Recognition of a NifU family protein by an antibody Fv

An arginine, long and positively charged, stood out on the helical surface of the target, a NifU family protein from Bacteroidota. Beside it lay a hydrophobic patch and loops bearing glycines and cysteines. Every structure and binding outcome described here was computed, and none was measured.

Target sequence: MQDILNKAQHALNQIRPYLISDGGDVKIIELNAEMVLKIELTGACKTCSMRHMTMKSGIEETLRREVPEIKAIITEQPITL

Starting antibody Fv: VH: EVQLVQSGAEVKEPGSSVKVSCKASGGNVRYLEISWVRQAPGQGLEWMGVIFAVFGMTNYAQKFQGRVTITADESTTTVYMELSSLRSDDTALYYCARNPPIDFFSGKEPDGEIPWGQGTLVTVSS VL: AIRMTQSPSSLSASVGDRVTITCRASQSIGIFLNWYQQKPGKAPKVLIYGASRLQSGVPSRFSGSGSGTDFTLTISRLQPEDFATYYCQQDYDDPLSFGGGTKVEIK

The two are predicted to dock like this:
Amino acid sequence: MQDILNKAQHALNQIRPYLISDGGDVKIIELNAEMVLKIELTGACKTCSMRHMTMKSGIEETLRREVPEIKAIITEQPITL
Amino acid sequence: EVQLVQSGAEVKEPGSSVKVSCKASGGNVRYLEISWVRQAPGQGLEWMGVIFAVFGMTNYAQKFQGRVTITADESTTTVYMELSSLRSDDTALYYCARNPPIDFFSGKEPDGEIPWGQGTLVTVSS
Amino acid sequence: AIRMTQSPSSLSASVGDRVTITCRASQSIGIFLNWYQQKPGKAPKVLIYGASRLQSGVPSRFSGSGSGTDFTLTISRLQPEDFATYYCQQDYDDPLSFGGGTKVEIK
Repeated sequence: MQDILNKAQHALNQIRPYLISDGGDVKIIELNAEMVLKIELTGACKTCSMRHMTMKSGIEETLRREVPEIKAIITEQPITL
Repeated sequence: EVQLVQSGAEVKEPGSSVKVSCKASGGNVRYLEISWVRQAPGQGLEWMGVIFAVFGMTNYAQKFQGRVTITADESTTTVYMELSSLRSDDTALYYCARNPPIDFFSGKEPDGEIPWGQGTLVTVSS
Repeated sequence: AIRMTQSPSSLSASVGDRVTITCRASQSIGIFLNWYQQKPGKAPKVLIYGASRLQSGVPSRFSGSGSGTDFTLTISRLQPEDFATYYCQQDYDDPLSFGGGTKVEIK
């Protein structure tokens, strides 16, 4: 469990400088017993481009490639109203 | 401060390939979203493709799909654009450029400059 | 692909004039519109991103407005160094695309 979390955090750390330069970040919320990883994209997107979906796909594909033990990824993005 | 420095001008035969380099001086190409844009003599700007080196992902304009390949070498902090099956209407200035920030998290200012390379003239002779 | 129609293709103006350049997208692109300036023999440089956000170091006489499909670049008091070609570009969706350009010439 902790070894898989460490691999996931390492993979995300390879992405975080790119996200931070674009005004965002990413963090791990939890990894459950079914190997479902929950992550959060920090910040809110009021008007998202279609290129935002490319970024989400890139993050998830990186995690799947680097941490093959993960069965599913849930990506949350907080709503600011 | 990041600067994009491109390789020198090239003269090519029709049917050959050209590979243009774009070195990201003072930065890390892994964390830059780099587009390639060309400009034929007396013409406007034409977007060719983009690389997201951090994700190992590329997208190409349909016009160039199958002829263009964009790659990155993180160890030398250099992006490459290769255009194959050259023809005379490929004669142009080729630019690499950092894309403006994606307003992914609106209201937050991204760091850094949005540089363009100096351009590389590729001439395809007849 | 999203087509960008820029008008006029050229204009003549005097120093001190107010200049307005328009750009229309073939579909809604929200605020994902950038403006570039290119002088002869030079690489383009970004003036405005996100429709209205001025890039660092760009004079405040440049402003951008609009959202959706209709966008405007305005130069409030044209200066001698502003005679150049201006391009809009959408970055809403790949493939990215540029407008055809507007050449601003001295009258």

Residues are numbered sequentially along each chain, without antibody-specific numbering. In the starting model, that arginine, target Arg51, formed salt bridges with heavy-chain Glu33 and light-chain Asp94. Heavy-chain CDR-H2 covered the patch around target Tyr18, while CDR-H3 and CDR-L1 reached the loops. Each variant carried one swap and was compared with the reference, the best design up to that point.

(1) Heavy-chain D103Q: a far better binder, by prediction. In CDR-H3, Asp103 had grazed target Thr47, and the glutamine merely grazed target His52, so the contacts did not explain the gain. Removing a negative charge may have suited a site that includes target Asp22. This variant became the reference.

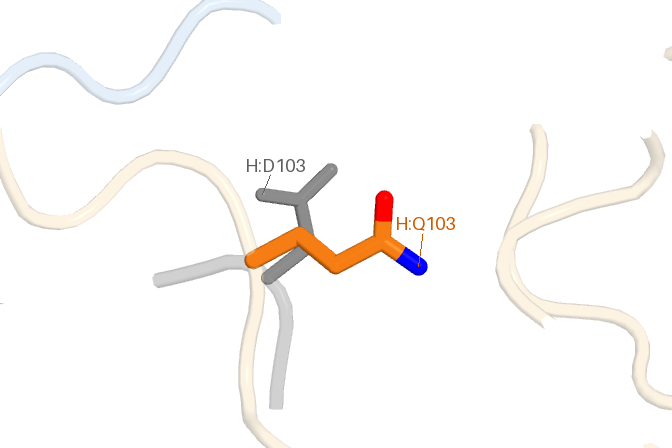
Heavy-chain D103Q, with the old side chain gray and the new one orange; target residues, blue in these close-ups, are too distant to be drawn here. Here and below, any dashes link polar atoms that lie close in one sampled model; the text goes by what most predictions agree on, which may be fewer bonds.

(2) Predicted engagement of the target by the heavy-chain F105Y variant persisted essentially unchanged. Phe105, in CDR-H3, had brushed target Gly43 and Ala44. Tyrosine lay against target Ala44, Cys45 and Lys46, but the fuller contact brought no evident benefit, and phenylalanine stayed.

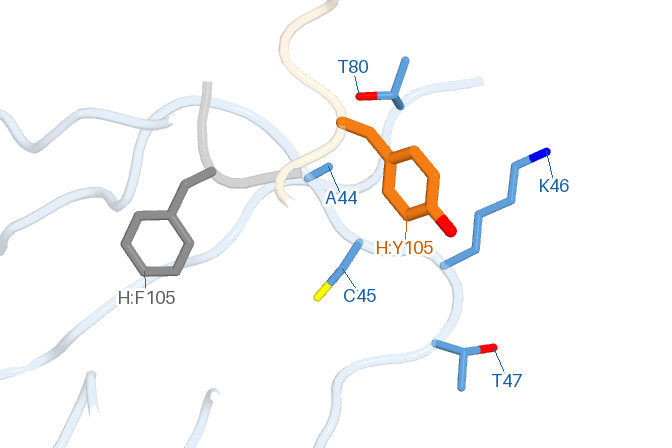
Heavy-chain F105Y, with the old binder overlaid on the new pose, beside target Ala44, Cys45, Lys46 and Thr47.

(3) The heavy-chain F105L variant was predicted to be about as able to bind as the reference. Leucine rested on target Cys45. Heavy-chain Gln103 and Ser106 gained contact with target Gly23 and Gly43, respectively, while light-chain Phe32 left target Thr47 and Cys48. An aromatic ring seemed unnecessary at 105, and the reference stood.

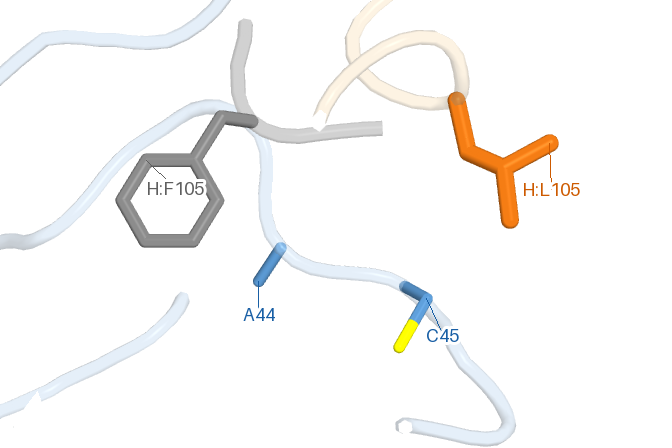
Heavy-chain F105L, with the old binder overlaid on the new pose, beside target Ala44 and Cys45.

(4) Computed consequence of heavy-chain F105G: preserved binding. Glycine only skimmed target Ala44, and heavy-chain Gln103 and Ser106 made the same new contacts as with leucine. Since even removing the side chain was tolerated, it probably contributed little. The swap was not kept.

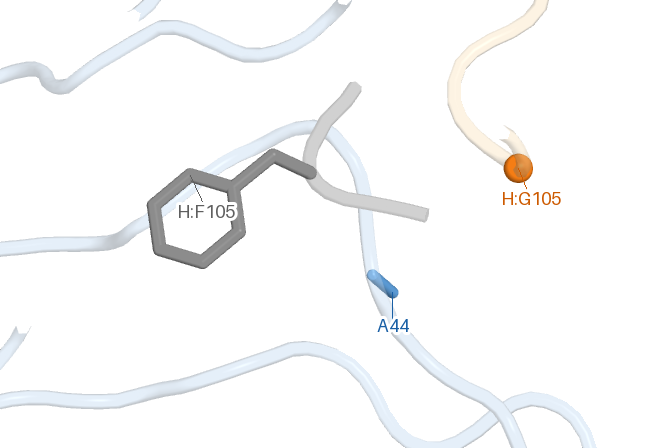
Heavy-chain F105G, with the old binder overlaid on the new pose, beside target Ala44.

(5) Bottom line on heavy-chain E33Y: poorer predicted binding. Glu33, in CDR-H1, had hydrogen-bonded to target Tyr18 and paired with target Arg51. Tyrosine simply leaned on the arginine, and heavy-chain Phe55 lost contact with target Tyr18, suggesting that the bulky ring disturbed its surroundings. The swap was discarded.

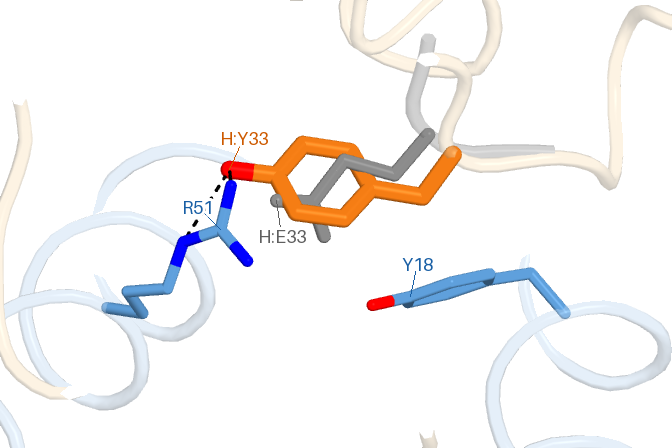
Heavy-chain E33Y with target Tyr18 and Arg51.

(6) Heavy-chain F52G: a far worse binder in the prediction. The CDR-H2 ring had lain against target Thr54; with glycine, the complex could not be placed reliably. Losing both a nonpolar surface and a brace for the loop may have been responsible. Phe52 was retained.

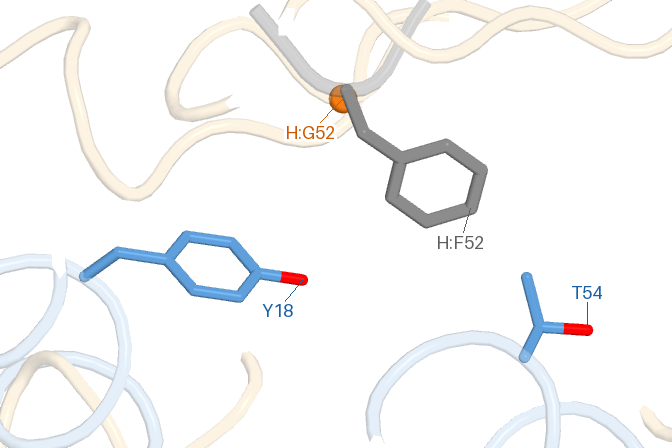
Heavy-chain F52G, laid onto the earlier design's pose, with target Tyr18 and Thr54.

(7) Modelled engagement by the heavy-chain S106Y variant held roughly steady. Ser106, in CDR-H3, had hydrogen-bonded to the backbone of target Gly23. Tyrosine instead lay along target Lys46, and light-chain Phe32 lost touch with target His52. Gains and losses may have cancelled, and serine stayed.

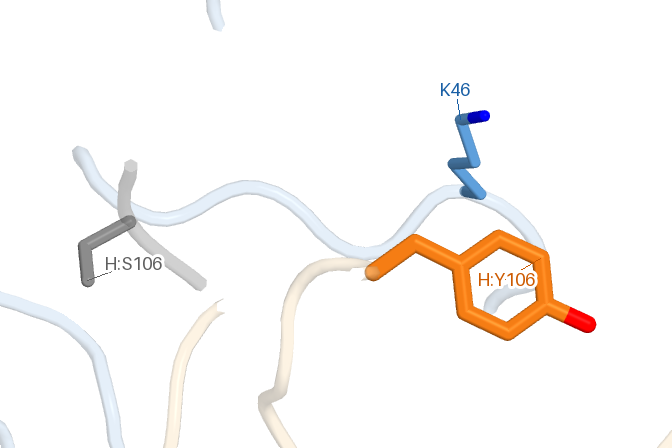
Heavy-chain S106Y, with the old binder overlaid on the new pose, beside target Lys46.

(8) The heavy-chain R98L variant was expected to be less able to bind. Arg98, at the base of CDR-H3, had lightly touched target Ser21; leucine made no lasting contact. Heavy-chain Ile102 lost its backbone hydrogen bond to target Asp22, and both it and light-chain Phe32 left target His52. New contacts, including heavy-chain Phe105 and Lys108 with target Asp22, did not compensate. Arginine probably helped position the loop, and it was retained.

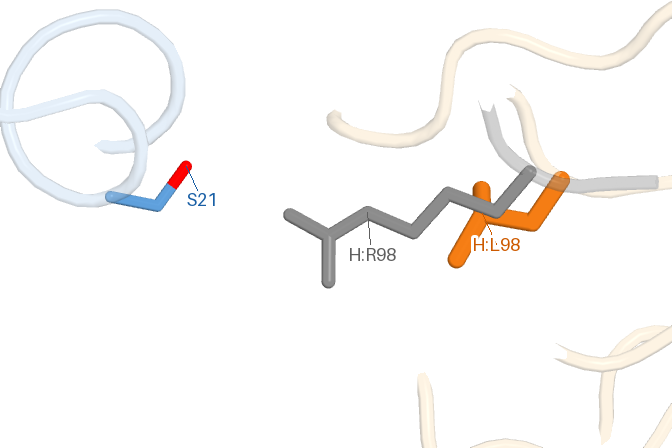
Heavy-chain R98L with target Ser21.

(9) Predicted consequence of heavy-chain E33F: greatly weakened binding. No dependable pose emerged, so nothing could be said of new contacts. As with tyrosine, a large ring probably fitted badly where glutamate had met target Tyr18 and Arg51. The reference stood.

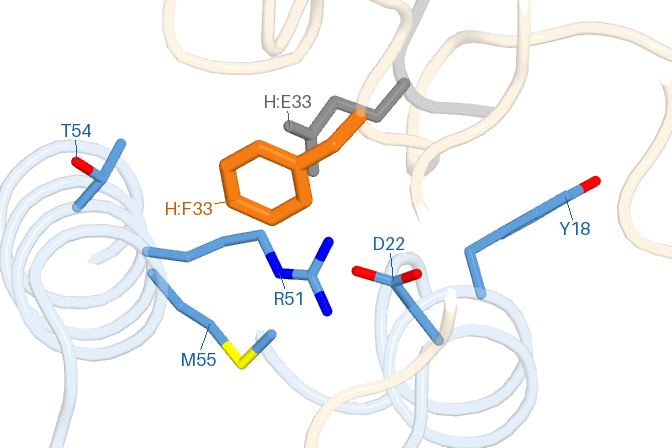
Heavy-chain E33F with target Tyr18, Asp22, Arg51, Thr54 and Met55.

(10) Bottom line on light-chain D91S: computed binding largely unaffected. Aspartate and serine alike made only glancing contact from CDR-L3 with target Ser49 and Arg51. The charge apparently mattered little in this reference, and the swap was not adopted.

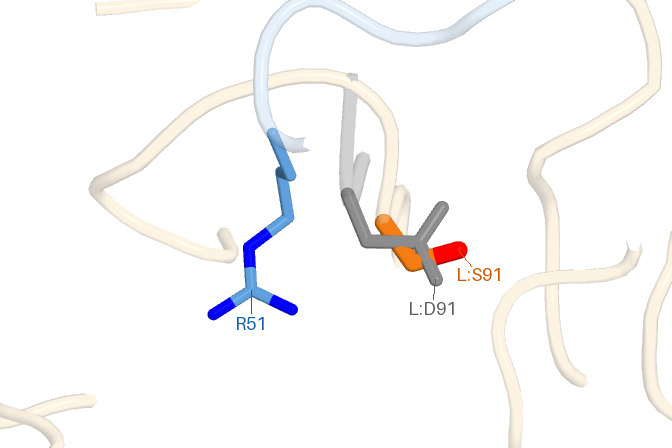
Light-chain D91S with target Arg51.

(11) Heavy-chain N99Y: a worse binder, as modelled. Asn99 had skimmed target Arg51, whereas tyrosine found no stable partner. Heavy-chain Phe104 gained contact with target His52 and Met55, but the links to target Asp22 and His52 lost with heavy-chain R98L disappeared again. That recurrence suggested that the base of CDR-H3 governed how the loop sat. Asparagine stayed.

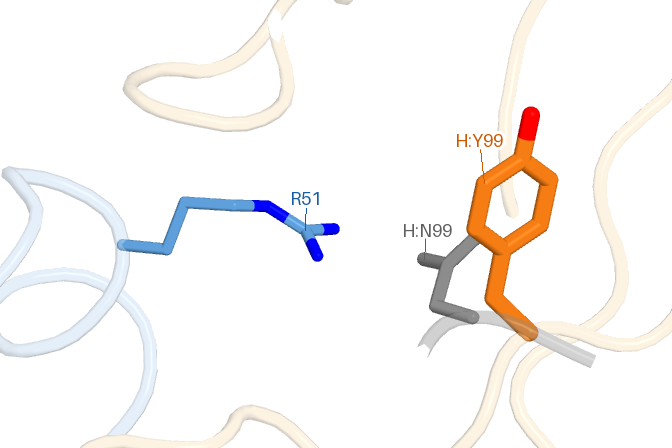
Heavy-chain N99Y with target Arg51.

(12) Predicted engagement by the heavy-chain F55I variant waned. Phe55, in CDR-H2, had spread across target Ile15, Tyr18, Met55, Gly58 and Ile59. Isoleucine reached only Gly58, and heavy-chain Glu33 lost its hydrogen bond to target Tyr18. The patch seemed to need the breadth of a ring as well as hydrophobicity, and Phe55 remained.

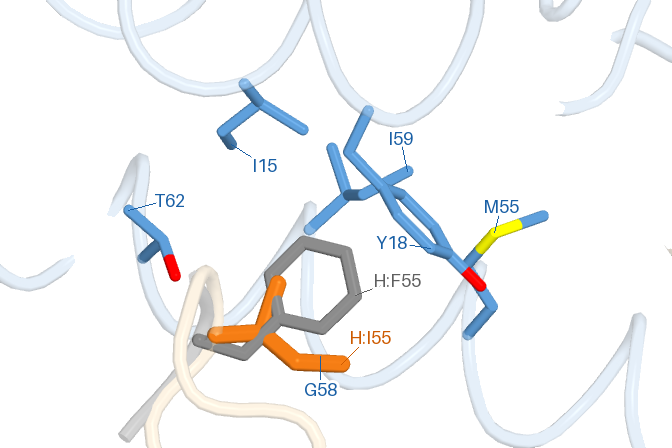
Heavy-chain F55I with target Ile15, Tyr18, Met55, Gly58 and Ile59.

(13) The heavy-chain E33R variant was predicted to be much less able to bind. The new arginine put a positive charge close to target Arg51. Light-chain Asp91 gained a salt bridge to that residue, but light-chain Tyr92 lost its backbone hydrogen bond to it, and contacts with target His52 fell away. Repulsion probably compounded the problem of bulk. The swap was discarded.

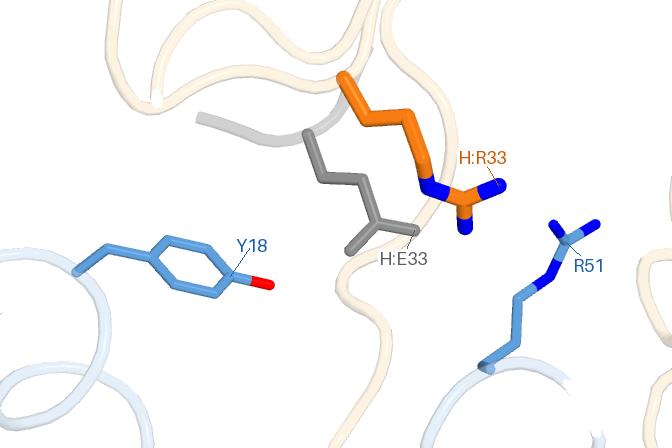
Heavy-chain E33R with target Tyr18 and Arg51.

(14) Modelled consequence of heavy-chain E33S: preserved binding. Serine gave up the salt bridge and hydrogen bond, only brushing target Tyr18. Heavy-chain Phe52 gained contact with target Arg51 and heavy-chain Gln103 with target Gly23, while light-chain Phe32 left target Thr47 and Cys48. The earlier losses at 33 therefore seemed to reflect what was introduced more than what was removed. The reference stood.

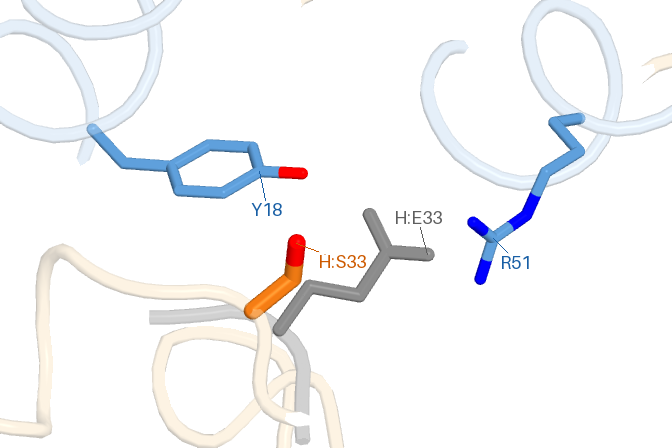
Heavy-chain E33S with target Tyr18 and Arg51.

(15) Bottom line on heavy-chain V54L: poorer binding was predicted. Like valine, leucine rested on target Ile15 and Tyr18 from CDR-H2. However, heavy-chain Tyr31, Glu33 and Phe55 all lost their hold on target Tyr18, although heavy-chain Phe52 gained contact with it. The longer side chain probably unsettled a close fit, and valine stayed.

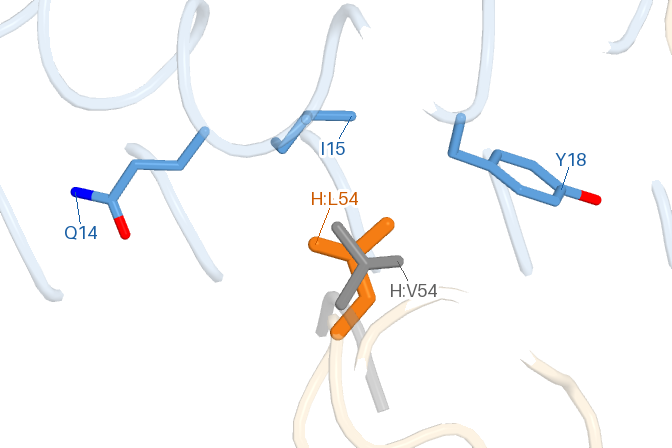
Heavy-chain V54L with target Gln14, Ile15 and Tyr18.

(16) Light-chain F32Y: a better binder, by prediction. In CDR-L1, tyrosine kept the ring's contacts with target Thr47, Cys48, Ser49 and His52 and added a hydrogen bond to the backbone of Thr47. That bond plausibly outweighed the lost contact between heavy-chain Phe55 and target Met55. This variant became the reference.

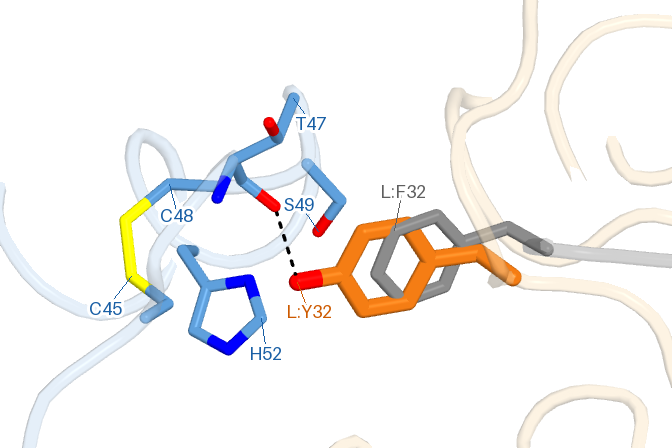
Light-chain F32Y with target Cys45, Thr47, Cys48, Ser49 and His52.

(17) Computed engagement by the light-chain D94E variant waned. Asp94, in CDR-L3, had formed a salt bridge with target Arg51, which glutamate only grazed. Light-chain Asp91 took up the pairing without restoring the result. With charge conserved, the extra methylene was the likely fault, and aspartate was retained.

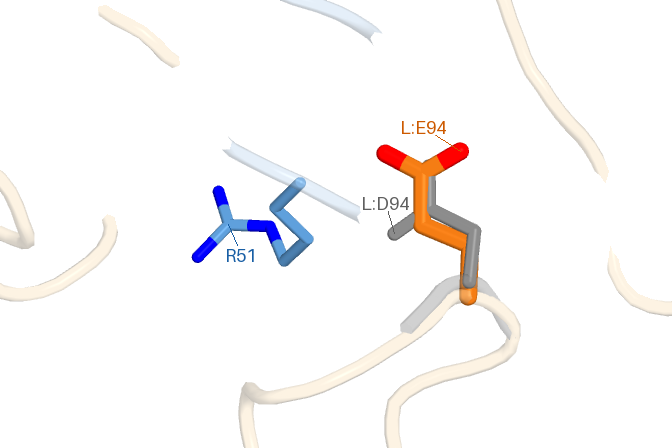
Light-chain D94E with target Arg51.

(18) The heavy-chain E33S variant, now made alongside light-chain Tyr32, was predicted to be better able to bind. Serine only brushed target Tyr18 and Arg51. Heavy-chain Phe52 again met the arginine, heavy-chain Phe55 regained target Met55, and the heavy-chain Tyr31 backbone hydrogen-bonded to target Ser21. Other links to Ser21 were lost, as was heavy-chain Val54's contact with target Ile15. Light-chain Tyr32 may have secured the target loop that phenylalanine had partly released in variant 14. The swap was kept.

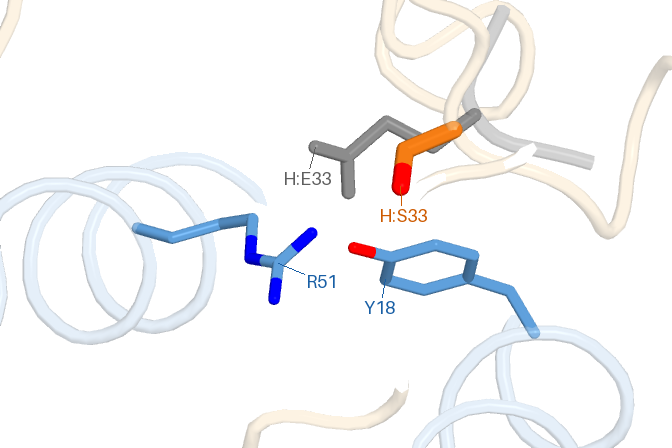
Heavy-chain E33S in the light-chain Tyr32 background, with target Tyr18 and Arg51.

Variant 18 was the best overall, combining heavy-chain D103Q and E33S with light-chain F32Y. Its modelled interface was confident, and it was predicted to bind far better than the starting antibody.

Final antibody Fv: VH: EVQLVQSGAEVKEPGSSVKVSCKASGGNVRYLSISWVRQAPGQGLEWMGVIFAVFGMTNYAQKFQGRVTITADESTTTVYMELSSLRSDDTALYYCARNPPIQFFSGKEPDGEIPWGQGTLVTVSS VL: AIRMTQSPSSLSASVGDRVTITCRASQSIGIYLNWYQQKPGKAPKVLIYGASRLQSGVPSRFSGSGSGTDFTLTISRLQPEDFATYYCQQDYDDPLSFGGGTKVEIK

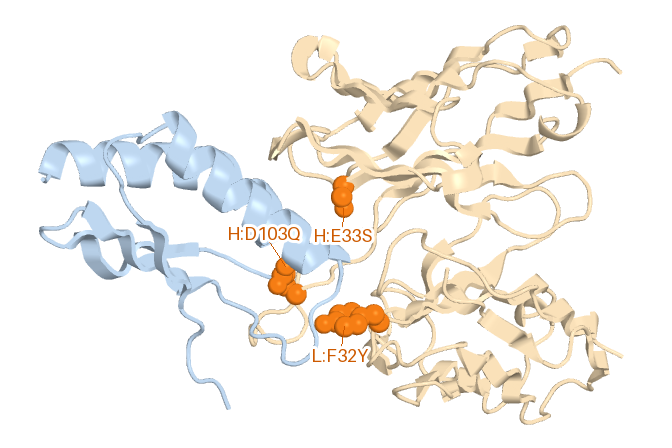
The final complex, with the target pale blue, the binder pale orange and side chains that differ from the start as orange spheres.

Against the target's helices, the predictions favored aromatic rings at heavy-chain 52 and 55 with a compact valine between them at 54. At the target's Thr47 loop, they favored light-chain Tyr32, a ring able to hydrogen-bond to backbone. In CDR-H3, they preferred neutral glutamine to aspartate at heavy-chain 103, where it finally lay against target Asp22, Gly23, Gly24 and Met55. Heavy-chain Arg98 and Asn99 were best left alone, while 105 and 106 tolerated the swaps tried.

Around target Arg51, the predictions favored room: a small serine at heavy-chain 33, once light-chain Tyr32 was present. The final salt bridge came from light-chain Asp91, with light-chain Asp94 resting on target Met50. The changes to avoid were rings or positive charge at heavy-chain 33, loss of the CDR-H2 aromatics, and longer side chains at heavy-chain 54 or light-chain 94.